# Mutational analysis of an antibody Fv against a Bradyrhizobium nucleotidyltransferase family protein

The target is a nucleotidyltransferase family protein from Bradyrhizobium: MSDLEERPRPLLVEVLRLIRHNRTDLEKIGLRHADIFGSVARGEDESASDVDILVDLDPEIVGDLFAYSRVQRTLQELIGRPVDITPKNGKRQPEMAAEIARDAVNVY

Starting Fv, with heavy chain (HC) and light chain (LC) each numbered sequentially: VH: EVQLVESGGGLVQPGGSLRLSCAASGFTFSNYDMHWVRQAPGKGLEWVAYISLFLDKTDYADSVKGRFTISADTSKNTAYLQMNSLRAEDTAVYYCARYGTYYTPRTDIMDAYWGQGTLVTVSS VL: DIQMTQSPSSLSASVGDRVTITCRASQDISDYLAWYQQKPGKAPKLLIYSASSLQSGVPSRFSGSGSGTDFTLTISSLQPEDFATYYCQQYYRTPYTFGQGTKVEIK

This is the structural model for those sequences.
Amino acid sequence: MSDLEERPRPLLVEVLRLIRHNRTDLEKIGLRHADIFGSVARGEDESASDVDILVDLDPEIVGDLFAYSRVQRTLQELIGRPVDITPKNGKRQPEMAAEIARDAVNVY
Amino acid sequence: EVQLVESGGGLVQPGGSLRLSCAASGFTFSNYDMHWVRQAPGKGLEWVAYISLFLDKTDYADSVKGRFTISADTSKNTAYLQMNSLRAEDTAVYYCARYGTYYTPRTDIMDAYWGQGTLVTVSS
Amino acid sequence: DIQMTQSPSSLSASVGDRVTITCRASQDISDYLAWYQQKPGKAPKLLIYSASSLQSGVPSRFSGSGSGTDFTLTISSLQPEDFATYYCQQYYRTPYTFGQGTKVEIK
């Protein structure tokens, strides 16, 4: 009954707060927009869960693997947990694409 | 094991053209960045260009923009450097390199694999 | 462009000496700095990445430190095989510039 009501998502809330607060710095390294998906977005995260982030990257700033890895590293350091970034225009399996369409929570 | 083999160097007159090749083996070519770095005789290292096959982007040092073109053929696992309007100051050993971090959740590890180099001499 | 300045340009030292090479960036590059060793006629070899992380297979007498603009490569006890030229490189932003090199001569 009560556990079928709105599920609290404290990690999602904290991740949203951290990313939004640091938006200006993240935009400087090429993160135009971000969405949270996966277990964190669903409130099904555990203590070891990665944070899955769909990223829209500025191609004038993020042109190579060094710049790409910087976005991932910066998000990981900011959040204090492992982060797995997925580019919006990247190749992905149909299962992941369905998960994103279903669960994604806009950050900015 | 990762191997990179440069070829195509040689003697060319100023204003001429030359195409360098970097044949790669031991990895999935299309998921990495390839770089060219050159070294003039007795001088230091100079970064020249990259091609990111993962991000489908290229960039060049100012000294070569408009004259050099980096490209790749994934079916041959080979990167290329087309060098046009060559000048004496382009004389160097040209190295290709696979620089990058793994595109994994942990990204603070740098890989750097270098070829043996190929000599380009631009002289009258 | 980010300029990388190494000091000294050359040095002579004896086997067993502690050798220190510095590299200064013209702007903050965080820890996106690599150190390379190059022997005559050979391609550069990566020693250190992320300012202080030792590459696999590199002897532990090599160490790196620094963040921001000031970086140091240290060889704690110089060996005969360490005769080489050493380069720093920033990989923070293109063009990925190198320092001018430091030639280390044994003796």

All structures and changes in binding are computational predictions, not laboratory measurements.

## 1. HC positions 33 and 55

Mutating D to S at HC position 33 (CDR-H1) and L to I at HC position 55 (CDR-H2) sharply decreases predicted affinity. In the parent, HC D33 hydrogen bonds to the backbone of target L65 despite lying near the like-charged target D64, and HC L55 rests against target V62, G63, D64 and Y68. The variant cannot be placed reliably, so its contacts are unknown. The starting design remains the parent.

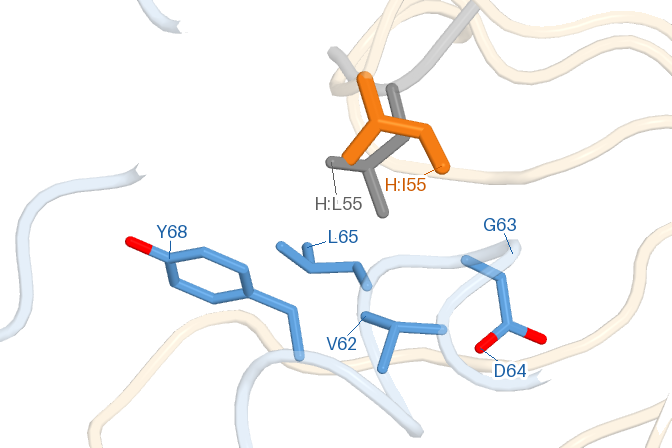
L to I at HC position 55 beside target V62 to L65 and Y68, with the old side chain gray, the new one orange and target residues blue. Only one of the repeated predictions is pictured each time, with dashes for its possible hydrogen bonds; the discussion ignores those that don't recur across predictions.

## 2. LC positions 91 and 92

With Y to F at LC position 91 and Y to K at LC position 92, both in CDR-L3, the Fv is predicted to bind more weakly. LC F91 still meets target F66, and both positions keep their backbone hydrogen bonds to target R70. However, LC K92 loses the tyrosine's packing against that arginine. Replacing a ring with a positive charge beside arginine is a plausible cost, although neither mutation is tested alone. Both are discarded.

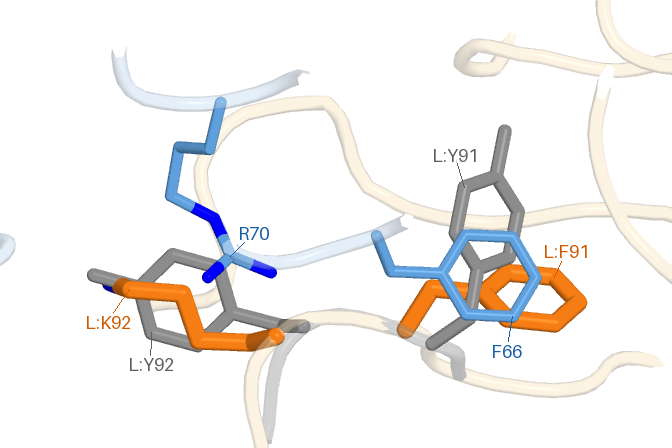
Y to F at LC position 91 and Y to K at LC position 92, with target F66 and R70.

## 3. LC positions 92 and 96

Y to V at LC position 92 with Y to D at LC position 96 gives a large decrease in predicted affinity, and the parent is kept. Its LC Y96 hydrogen bonds to target D64 and lies against target F66, while LC Y92 contacts target R70. No reliable complex emerges for the variant, but it removes both rings and would bring an acid toward target D64.

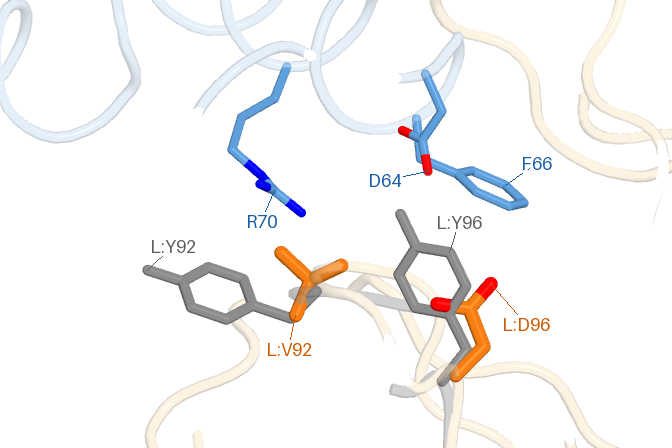
Y to V at LC position 92 and Y to D at LC position 96, overlaid on the parent's pose with target D64, F66 and R70.

## 4. HC positions 33 and 55, LC position 92

This variant combines D to T at HC position 33, L to F at HC position 55 and Y to R at LC position 92. It is predicted to bind far more weakly and is dropped. Its binding mode is uncertain. Possible causes include losing the hydrogen bond from HC D33, crowding the target loop around G63, and repelling target R70.

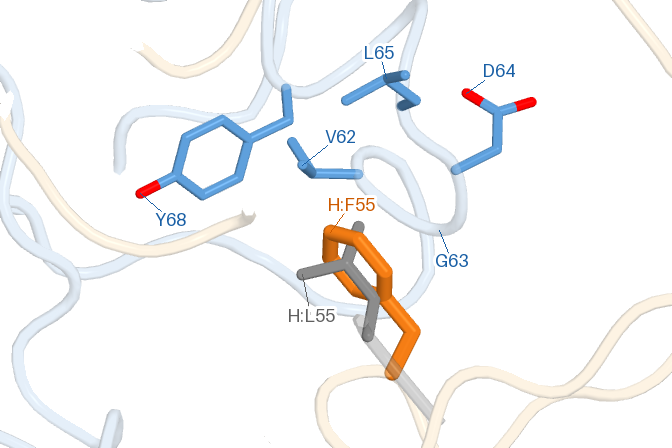
L to F at HC position 55, with target V62 to L65 and Y68.

## 5. HC positions 35 and 55

H to Y at HC position 35 (CDR-H1) and L to N at HC position 55 together decrease predicted affinity steeply, so the parent stays. HC H35 only grazes target F66, whereas HC L55 covers a partly nonpolar patch that asparagine may suit poorly. Without a dependable structure for the variant, this remains an inference.

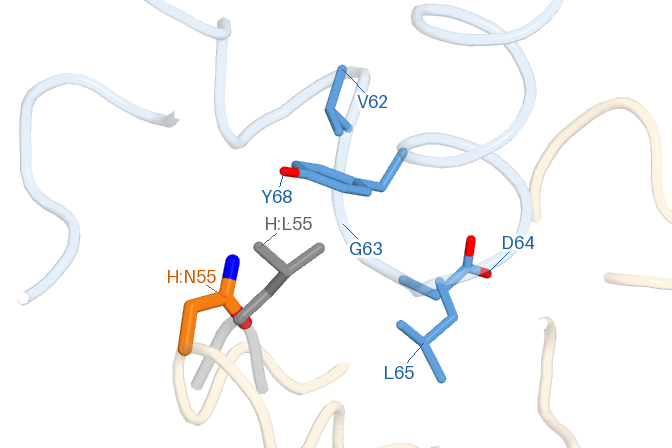
L to N at HC position 55, with target V62 to L65 and Y68.

## 6. HC positions 54 and 105

After F to K at HC position 54 (CDR-H2) and P to G at HC position 105 (CDR-H3), predicted affinity is about the same. HC F54 lies against target L65 and Y68, while the lysine only brushes L65. The backbone hydrogen bond from HC position 105 moves from target Q72 to Q76, and HC Y103 gains contact with target R73. Gains and losses may cancel. The variant is not adopted.

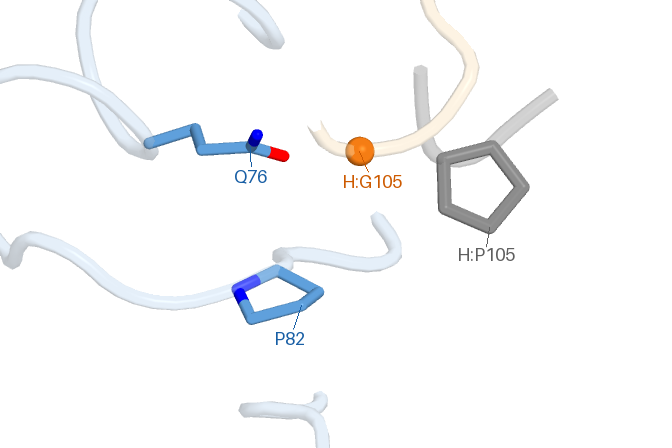
P to G at HC position 105 near target Q76 and P82, with the parent overlaid on the new pose.

## 7. HC positions 33 and 54

A variant carrying D to S at HC position 33 and F to L at HC position 54 is predicted to bind much more weakly and is set aside. Both parent residues contact target L65, and the variant has no well-defined placement. As in variants 1 and 4, the decrease accompanies loss of HC D33. Its hydrogen bond may outweigh repulsion from target D64, but the accompanying mutations prevent a firm assignment.

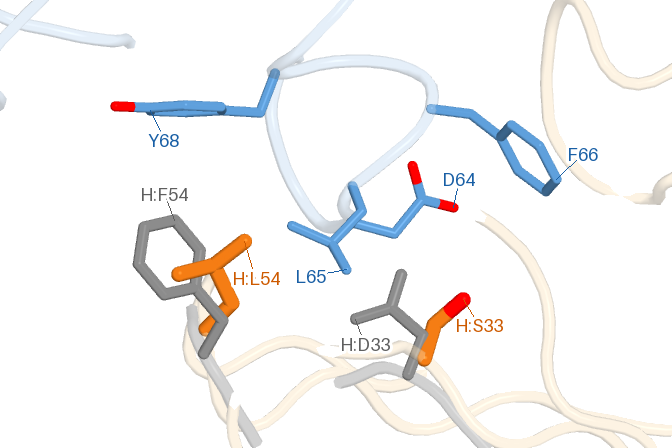
D to S at HC position 33 and F to L at HC position 54, overlaid on the parent's pose with target D64, L65, F66 and Y68.

## 8. HC positions 32 and 105, LC position 32

Y to W at HC position 32 (CDR-H1), P to Y at HC position 105 and Y to E at LC position 32 (CDR-L1) leave predicted affinity essentially unchanged. HC W32 makes fuller contact with target L65, and HC Y105 trades the hydrogen bond to target Q72 for contact with P82. LC E32 adds salt bridges to target R70 and R73, and HC T101 reaches target F66, but LC Y91 loses its backbone hydrogen bond to target R70. The new contacts bring no net benefit, and the parent is retained.

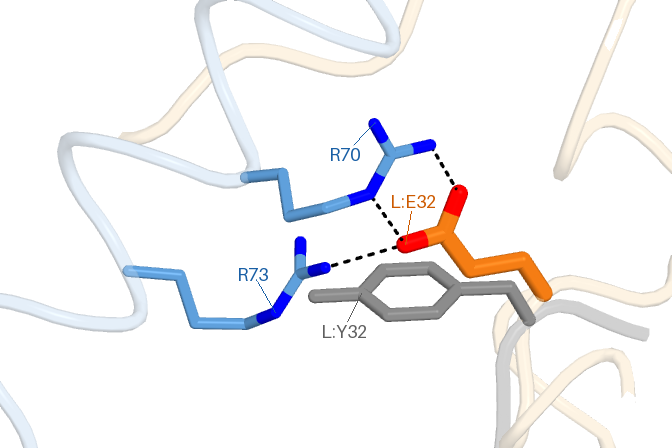
Y to E at LC position 32, with target R70 and R73.

## 9. LC positions 32 and 92

With Y to P at LC position 32 and Y to W at LC position 92, predicted affinity decreases greatly. LC P32 scarcely reaches target R70, and LC W92 touches it without the former backbone hydrogen bond. HC D108 gains contact with target R73, but HC S52 and L55 lose target D64 and V62, respectively. Disturbing the tyrosines around target R70 thus appears to affect both chains. Neither mutation is kept.

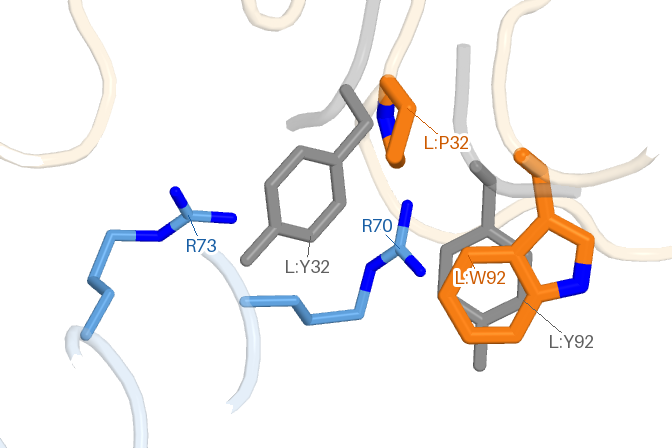
Y to P at LC position 32 and Y to W at LC position 92, with target R70 and R73.

## 10. HC positions 55 and 100

L to K at HC position 55 and G to F at HC position 100 (CDR-H3) yield an Fv predicted to bind far more weakly, and it is discarded. The complex is too uncertain to assign contacts. Lysine would put charge where leucine meets target V62 and Y68. HC G100 has no persistent target contact, but a bulky ring there could distort its loop.

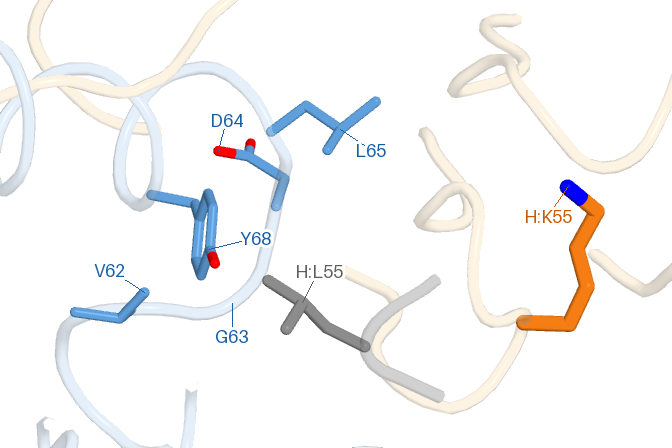
L to K at HC position 55, overlaid on the parent's pose with target V62 to L65 and Y68.

## 11. HC positions 32 and 57

With Y to V at HC position 32 and K to S at HC position 57 (CDR-H2), predicted affinity increases. HC V32, like the tyrosine, only skims target L65. HC S57 preserves the contact with target G63 and adds a hydrogen bond to its backbone. A short hydroxyl side chain plausibly suits the accessible backbone of glycine, although the mutations' effects are not separated. This variant becomes the parent.

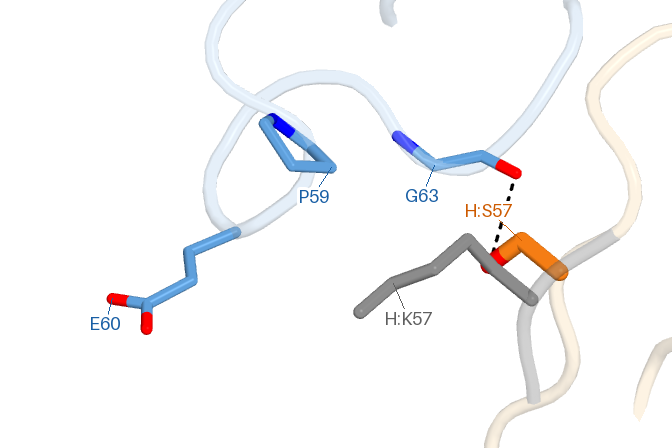
K to S at HC position 57, with target P59, E60 and G63.

## 12. HC positions 31 and 106

N to D at HC position 31 (CDR-H1) and R to Y at HC position 106 (CDR-H3) make no appreciable difference to predicted affinity. HC position 31 stays in marginal contact with target L65. The parent's HC R106 forms a salt bridge with target D50 and leans on P82, and the tyrosine keeps neither contact, suggesting that they contribute little. Variant 11 remains the parent.

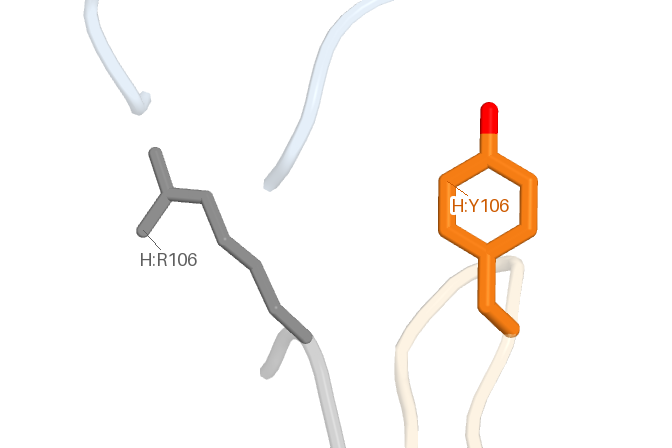
R to Y at HC position 106, with the parent overlaid on the new pose and no target residue near enough to draw.

## 13. HC positions 50 and 55, LC position 92

Combining Y to N at HC position 50 (CDR-H2), L to K at HC position 55 and Y to L at LC position 92 strongly decreases predicted affinity. The parent's HC Y50 and L55 both cover target G63 and D64, and LC Y92 flanks target R70. The variant probably weakens both patches, but yields no trustworthy structure to confirm this. It is not carried forward.

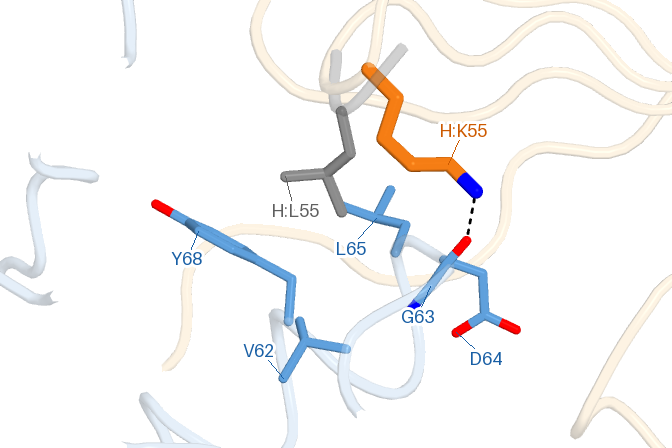
L to K at HC position 55, with target V62 to L65 and Y68.

## 14. HC positions 35 and 109, LC position 91

The variant with H to L at HC position 35, I to Y at HC position 109 (CDR-H3) and Y to V at LC position 91 is predicted to bind more weakly. HC L35 loses the histidine's faint contact with target F66, while LC V91 still meets that ring. Neither residue at HC position 109 engages the target consistently. HC Y103 gains a backbone hydrogen bond to target Q72, and LC Y32 reaches target R73. These contacts do not readily explain the decrease. The parent stays.

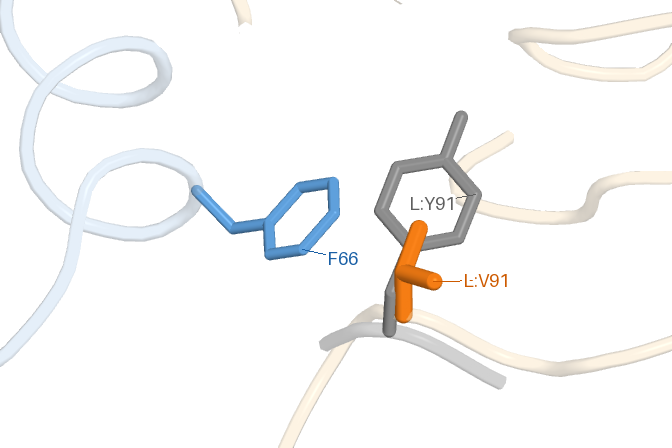
Y to V at LC position 91, with target F66.

## 15. HC positions 31, 99 and 109

Given N to G at HC position 31, Y to R at HC position 99 (CDR-H3) and I to H at HC position 109, the Fv is predicted to bind more tightly. Direct contacts change little: HC G31 still grazes target L65, HC R99 takes over the contact with target F66, and HC H109 has no lasting target partner. Elsewhere, HC T101 and Y103 gain backbone hydrogen bonds to target S69 and Q72, respectively. The benefit may come from better seating of CDR-H3, and no single mutation can be credited. This variant becomes the parent.

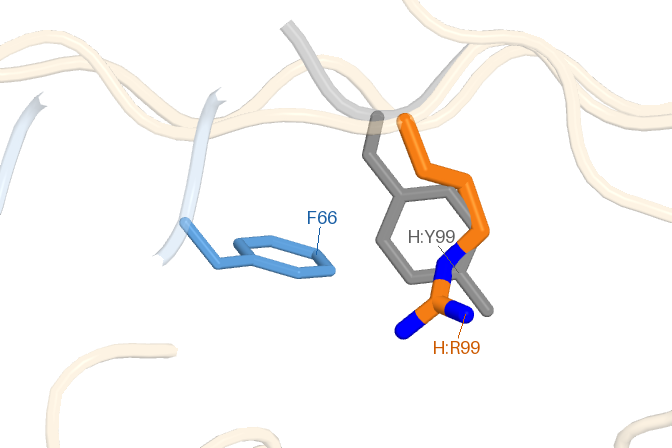
Y to R at HC position 99, with target F66.

## 16. HC positions 52 and 57

S to P at HC position 52 and S to G at HC position 57, both in CDR-H2, cause a large decrease in predicted affinity. In the parent, HC S52 sits against target D64 and HC S57 hydrogen bonds to target G63. Their replacements make only glancing contact. The Fv shifts, with HC F54 leaving target L65 and Y68, and HC L55 also leaving that tyrosine. Proline restricts a backbone and glycine loosens it, so an altered loop shape is plausible. The parent is retained.

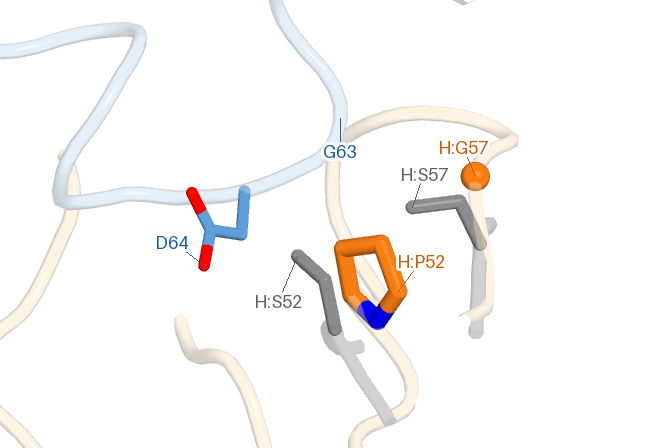
S to P at HC position 52 and S to G at HC position 57, with target G63 and D64.

## Final design

Variant 15 is the best design overall. Its interface is modelled with confidence, and it is predicted to bind far more tightly than the starting Fv. It carries HC G31, V32, S57, R99 and H109, with the LC unchanged.

Final sequence: VH: EVQLVESGGGLVQPGGSLRLSCAASGFTFSGVDMHWVRQAPGKGLEWVAYISLFLDSTDYADSVKGRFTISADTSKNTAYLQMNSLRAEDTAVYYCARRGTYYTPRTDHMDAYWGQGTLVTVSS VL: DIQMTQSPSSLSASVGDRVTITCRASQDISDYLAWYQQKPGKAPKLLIYSASSLQSGVPSRFSGSGSGTDFTLTISSLQPEDFATYYCQQYYRTPYTFGQGTKVEIK

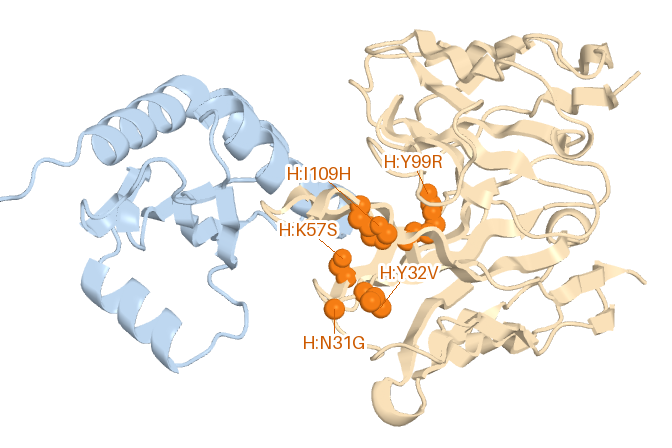
The final complex, with the target pale blue, the Fv pale orange and side chains that differ from the start as orange spheres.

## What the predictions favor

Every variant combines mutations, so preferences at single positions are inferred. Around target V62 to L65 and Y68, the predictions favor a hydrogen bond acceptor (aspartate) at HC 33, tyrosine at HC 50, leucine at HC 55 and small polar serines at HC 52 and 57. Target F66 is met by the long side chains of HC R99 and M110 and the rings of LC Y91 and Y96, the last also hydrogen bonding to target D64.

Along the target helix, R70 is flanked by the aromatic LC Y32 and Y92, and target R73 pairs with the acidic LC D31. HC T101 and Y103 supply backbone hydrogen bonds to target S69, Q72 and Q76. HC positions 31, 32, 54, 105 and 106 appear more permissive, and variants that add or remove salt bridges can leave predicted affinity level.

The predictions argue against replacing HC D33, HC H35, HC L55 or LC Y92, since every variant doing so is expected to bind more weakly. They also disfavor combinations that put proline at HC 52 or LC 32, an acid at LC 96 near target D64, or a positive charge at LC 92 beside target R70.